Engineer: The target is a putative metallo-hydrolase from Clostridium sp., possibly just one domain: MKFIEQRKMAFGKMKRADHFLKEGDEFIFSGKKVEIIETPGHSRGSLSYYVDGLLFSGDVLFQNSVGRTDLPGGNMEELLYSIKEKLMKLPGETRVFPGHGPETTLAMEKAFNGYLR

The starting binder is a nanobody, numbered sequentially along its chain: QVQLQESGGGLEQPGGSLRLSCATSGVISSINVIGWYRQAPGKQRELVATFASNGRTSYADFVEGRFTISRDNAKNTVYLQMNGLRPEDTAVYYCHAIVRRRSDGSIDHYWGQGTQVTVSS

In silico complex, binder last:
């Protein structure tokens, strides 16, 4: 099973409705409380989802990289603020599941991600 | 498999000092990130300090320069020097290690059993 893969697919579908979700909103998915974090910078409406020690970062944070910011609504300064001032406030052992690419952790990215220096 | 064993906790007065140790069963320099977390009763576990394999260190804001993490590769041990202790530093302190396996990129997490630090006036 890929509990993680099922969550990634479910949160991907929720991106279509992100105009109605805001930071601080909470909901229950599969019996777990999901915290919504507004993480603009890749796009103005980018959201990240934190549940049970897991962070689904979509196209915001990747292993050794960050989301592209050269499309409409992109802003690197805003993206780095979202990551450094919001996502990095979560526990360092938080497992990060990007929209694509390998799993990482907040602690690993803080230590090794060149974009976050 | 990495085993972690903390030591050095105890009772101290405000303003006092303690040095925590975390002995590892493996080569400590091959651990990608090793560090300290703490958990007070009824609170969420929170990061205190990390030491990365590239030598980079990091501290939580509440540390405010009072704690120092260091690594001794020959002894396979990481230390947390805690100065200027405050009552709010009272917690169980856990050593934590993160290793990304070369074979498949999987991330393994290892936790010690914890050592109690108590700061009371």

Analyst: Nothing here is measured; all structures and binding effects are computational predictions.

Engineer: The first step is Val33Tyr+Ser58Thr. In CDR1, Val33 rests against target Ala107 and Met108; in CDR2, Ser58 hydrogen-bonds to target Lys110. Is binding diminished?

Analyst: Yes, greatly, by prediction, and no reliable pose emerges. Tyrosine may be too bulky against that target helix, but either edit could be responsible.

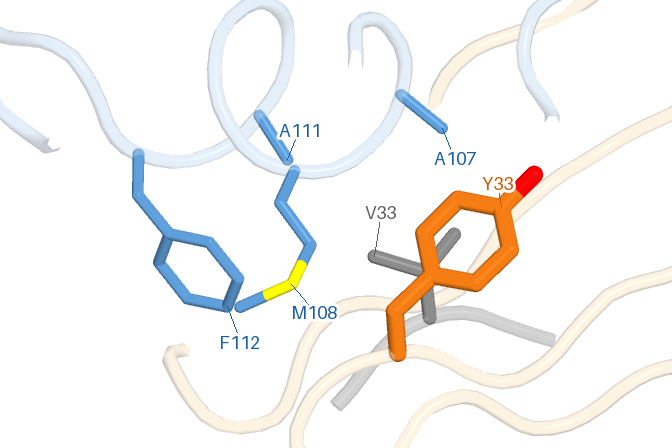
Val33Tyr near target Ala107 and Met108, with the old side chain gray, the new one orange and target residues blue. The close-ups each come from a single predicted structure, whose polar contacts are dashed; the text goes by what most predictions agree on, which may be fewer bonds.

Engineer: In CDR2, Asn54 touches target Phe112 and hydrogen-bonds to the target's Ala111 backbone. Does binding survive Asn54Ile intact?

Analyst: No, predicted binding weakens sharply, with no trustworthy pose. Isoleucine cannot make that side-chain hydrogen bond, and its branching may strain the loop.

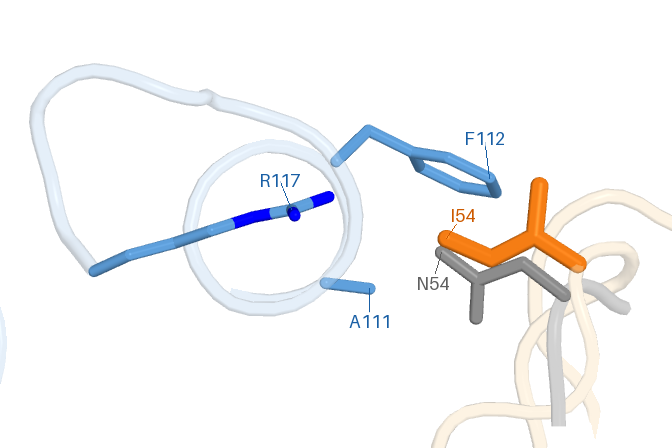
Asn54Ile near target Ala111 and Phe112.

Engineer: Take Val33Leu+Ser106Gly. Val33 meets target Ala107 and Met108, while Ser106 in CDR3 has no lasting contact. Tighter or looser?

Analyst: Tighter in the prediction, so this becomes the reference. Leu33 keeps both partners and Gly106 grazes target Pro102. The binder's Gly105 backbone gains a hydrogen bond to target Gln63, though some other CDR3 contacts go. Leucine may fit more snugly, or glycine may relax the loop; their effects are not separated.

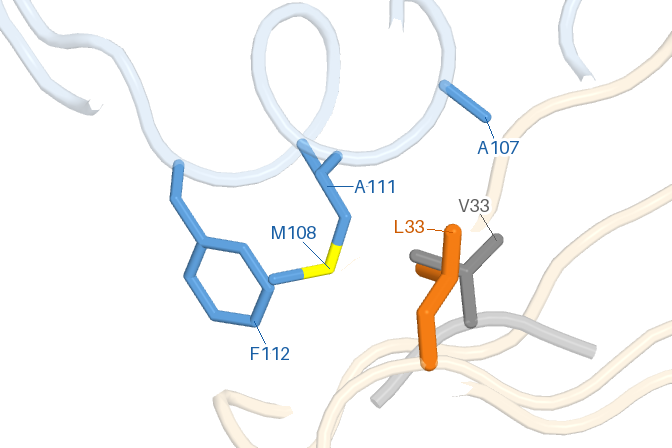
Val33Leu near target Ala107 and Met108.

Engineer: In CDR2, Arg56 lies against target Ala111 and the like-charged Arg117; in CDR3, Ile107 lies against target Glu103 and Thr104. Does Arg56Gly+Ile107Thr diminish binding?

Analyst: Yes, computed binding drops. Thr107 hydrogen-bonds to target Glu103 and binder His109 to target Thr105, but Gly56 holds nothing. Lost packing probably outweighs the new bonds and any relief from charge repulsion.

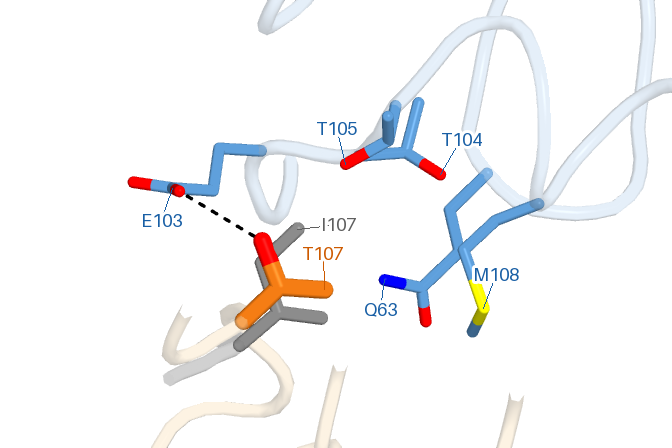
Ile107Thr near target Glu103 and Thr104.

Engineer: Asn54 now touches only target Phe112, and Ile98 in CDR3 covers target Thr105 and Met108. Does binding withstand Asn54Leu+Ile98Asn?

Analyst: No, it is predicted to be much weaker, without a dependable pose. A hydrophobic residue at 54 already fared badly alone, and a polar amide may suit the methionine poorly, so both edits are suspect.

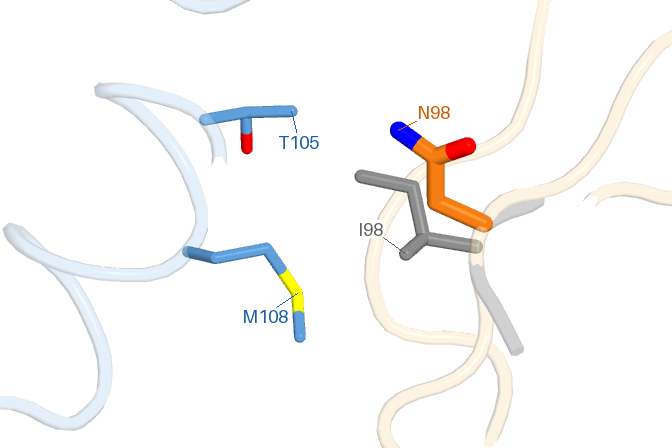
Ile98Asn near target Thr105 and Met108.

Engineer: His109 in CDR3 only brushes target Arg95, Glu103 and Thr105. Does His109Gln bind more tightly or more loosely?

Analyst: More tightly, as modelled, and it becomes the reference. Gln109 hydrogen-bonds to the target's Glu93 backbone, and binder Arg100 regains a bond to the target's Glu103 backbone, although the bond to target Gln63 and Arg56's packing on target Ala111 disappear. The flexible amide likely reaches a partner the ring could not.

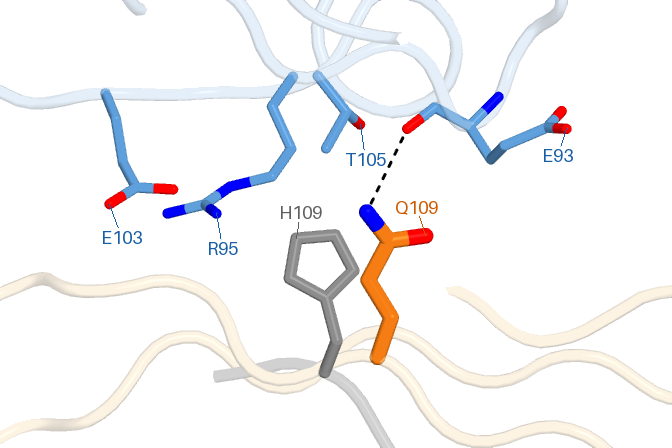
His109Gln near target Glu93, Arg95, Glu103 and Thr105.

Engineer: Ile98 sits on target Thr105 and Met108, and Gly105 skims target Pro102 and Glu103. Is binding diminished by Ile98Val+Gly105Trp?

Analyst: No, predicted binding is enhanced, making this the reference. Val98 keeps only target Met108, Trp105 still just skims the same pair, and the binder's Ile107 backbone gains a hydrogen bond to target Glu103. CDR3 may settle better, but neither edit can be credited alone.

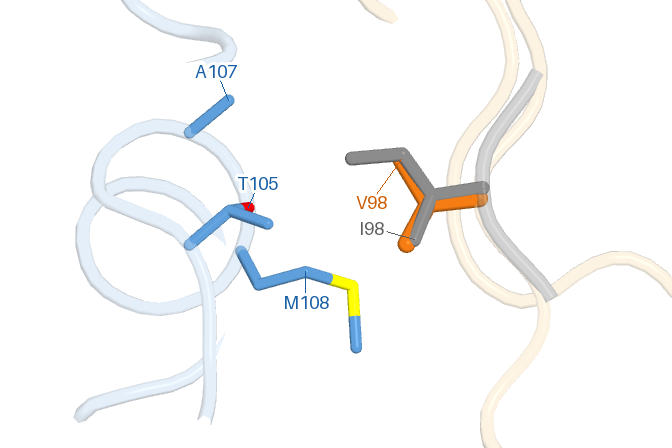
Ile98Val near target Thr105 and Met108.

Engineer: Ala52 in CDR2 leans on target Phe112. Does binding survive Ala52Gly?

Analyst: Yes, it is predicted to be about the same, and the reference keeps alanine. Gly52 hardly reaches the ring, and Arg100 loses a hydrogen bond to target Thr104. Binder Leu33 now meets target Phe112, perhaps compensating.

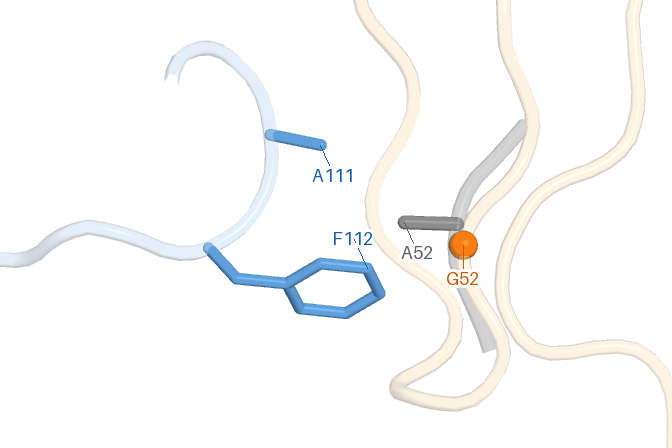
Ala52Gly near target Ala111 and Phe112.

Engineer: Ser58 now only grazes target Lys110. Is Ser58Tyr tighter or looser than the reference?

Analyst: Far looser, by prediction. Tyr58 packs against that lysine and hydrogen-bonds to it, but binder Tyr37 loses target Gly92, and CDR3 loses hydrogen bonds to target Glu103 and Thr104. The ring may gain its contact by shifting the whole binder.

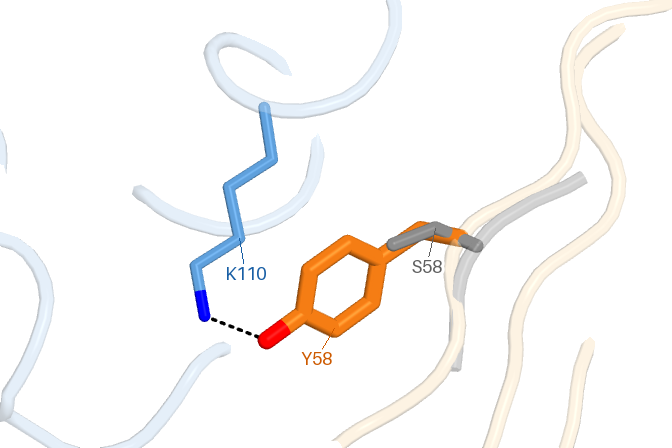
Ser58Tyr near target Lys110.

Engineer: Back to Ala52, against target Phe112. Does Ala52Val diminish binding?

Analyst: Yes, modelled binding falls steeply. Val52 touches target Ala111 as well as Phe112, and CDR3 gains some packing but loses a hydrogen bond. Binder Asn54 comes off target Phe112, and Arg56 off target Arg117. With glycine tolerated, the likely problem is too little room for valine.

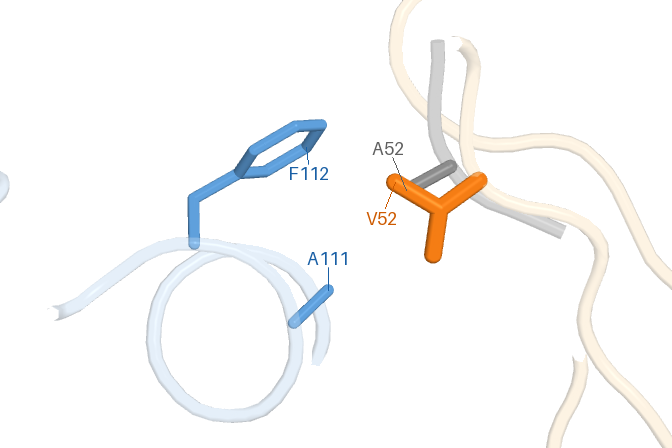
Ala52Val near target Ala111 and Phe112.

Engineer: Arg56 now hydrogen-bonds to the target's Ala111 backbone and lies along target Arg117. Does binding stay intact with Arg56Trp?

Analyst: No, it is expected to weaken greatly, and the pose is uncertain. Tryptophan could in principle stack on an arginine, but its rigid ring probably cannot reproduce Arg56's reach and backbone bond.

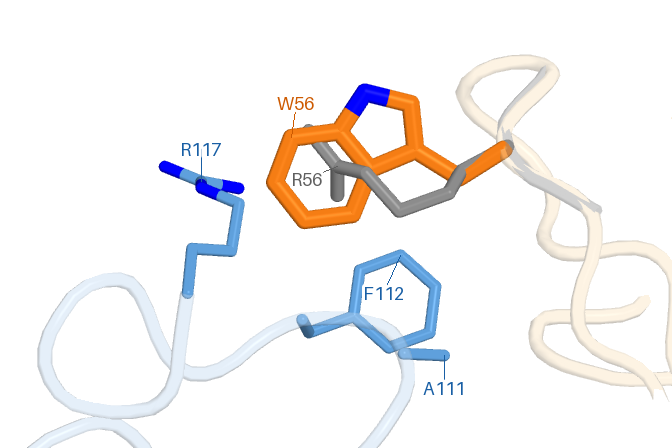
Arg56Trp laid onto the earlier design's pose, near target Ala111, Phe112 and Arg117.

Engineer: Val98 touches target Met108. Arg100, also in CDR3, touches target Gln63 and hydrogen-bonds to target Thr104 and the Glu103 backbone. Is Val98Phe+Arg100Lys tighter or looser?

Analyst: Much looser in the prediction, with no convincing pose. Phenylalanine may crowd the methionine, and lysine keeps the charge but lacks arginine's spread of hydrogen-bond donors. Either could explain it.

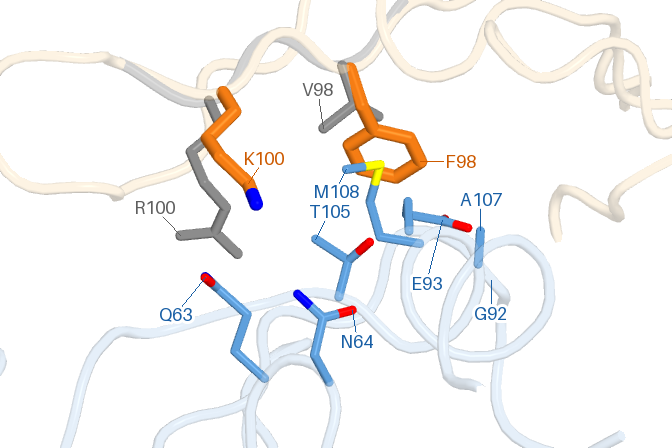
Val98Phe+Arg100Lys near target Gln63, Thr105 and Met108.

Engineer: Arg56Val also replaces the side chain spanning target Ala111 and Arg117. Is binding diminished?

Analyst: Yes, computed binding is weaker. Val56 scarcely reaches either residue, and CDR3 loses contacts with target Thr104. Arginine's length and hydrogen bond seem worth the nearby like charge.

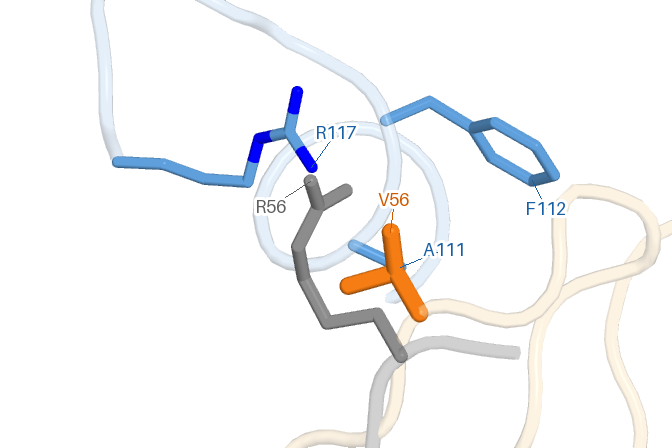
Arg56Val near target Ala111 and Arg117.

Engineer: Ser53 in CDR2 brushes target Phe112, while Arg100 engages target Gln63, Glu103 and Thr104. Does binding survive Ser53Trp+Arg100Gln?

Analyst: No, the prediction is far weaker binding and no credible pose. Glutamine is shorter and uncharged, so may miss arginine's partners, though tryptophan crowding CDR2 is also plausible.

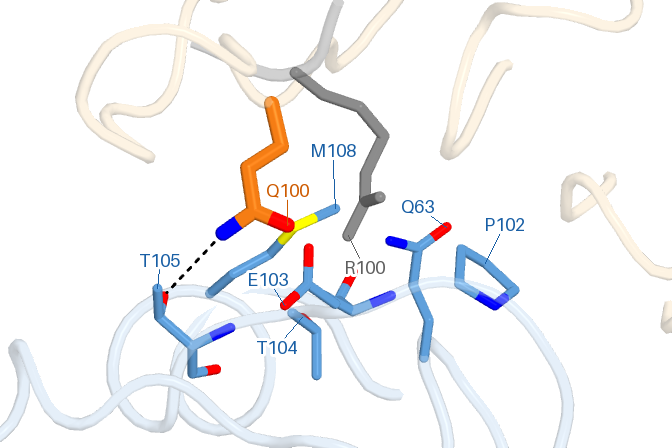
Arg100Gln near target Gln63, Glu103 and Thr104.

Engineer: Gly106 makes only glancing contact with target Glu103. Is Gly106Asn tighter or looser?

Analyst: Much looser, as modelled. Asn106 merely brushes target Met1 and Glu103, so the contacts do not explain it. The loop may need a backbone shape that glycine adopts most easily.

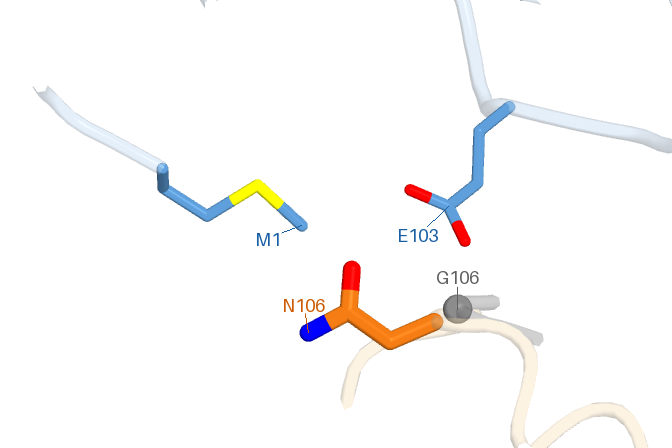
Gly106Asn near target Met1 and Glu103.

Engineer: Arg56 meets target Ala111 and Arg117, and Val98 meets target Met108. Does Arg56Met+Val98Gln diminish binding?

Analyst: Yes, predicted binding is greatly diminished. Met56 still lies along target Arg117 but cannot make the backbone bond. Gln98 trades target Met108 for a hydrogen bond to target Thr105, and the binder also loses its Tyr37 contact with target Gly92 and its Ile107 bond to target Glu103. Both edits probably give up useful contacts, in unknown shares.

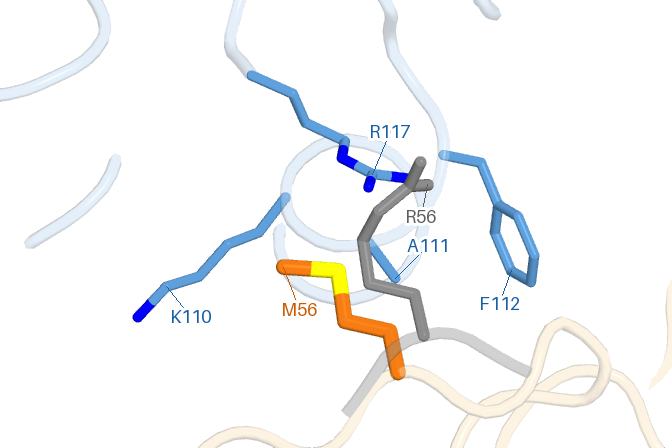
Arg56Met near target Ala111 and Arg117.

Engineer: Which design is best overall?

Analyst: The one carrying Val33Leu+Ile98Val+Gly105Trp+Ser106Gly+His109Gln, with a confident pose and far better predicted binding than the start: QVQLQESGGGLEQPGGSLRLSCATSGVISSINLIGWYRQAPGKQRELVATFASNGRTSYADFVEGRFTISRDNAKNTVYLQMNGLRPEDTAVYYCHAVVRRRSDWGIDQYWGQGTQVTVSS

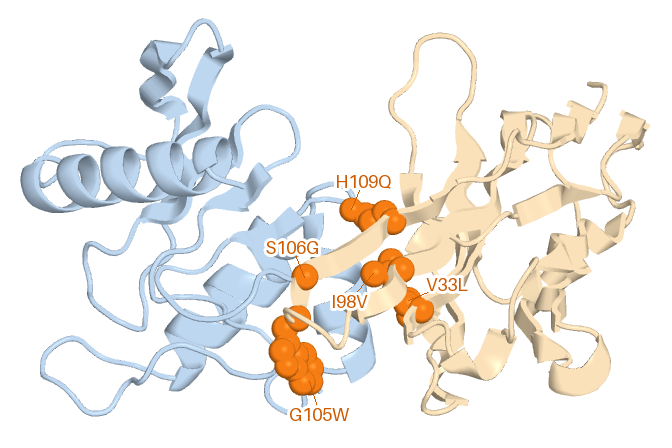
The whole final complex, target pale blue and binder pale orange, with side chains that differ from the start as orange spheres.

Engineer: What does this target want from a binder?

Analyst: The predictions favor modest aliphatic side chains against the target's Ala107 and Met108, supplied by binder Leu33 and Val98. Around target Ala111 and Phe112, they favor alanine or glycine at binder position 52, asparagine at 54, and arginine at 56 despite target Arg117.

Along the target's loops, they favor hydrogen bonds, often to backbone: binder Arg100 and Ile107 engage target Glu103 and Thr104, while Gln109 and framework Tyr37 bond to target Glu93, with framework Trp111 packed alongside. Glycine is preferred at binder position 106.

They disfavor extra bulk at binder positions 52 and 58, a hydrophobic residue at 54, and replacing Arg56. Evidence against aromatics at 33, 53 and 98, polar residues at 98, or replacing Arg100 comes only from paired edits. Above all, a new local contact tends not to pay when established contacts elsewhere are lost.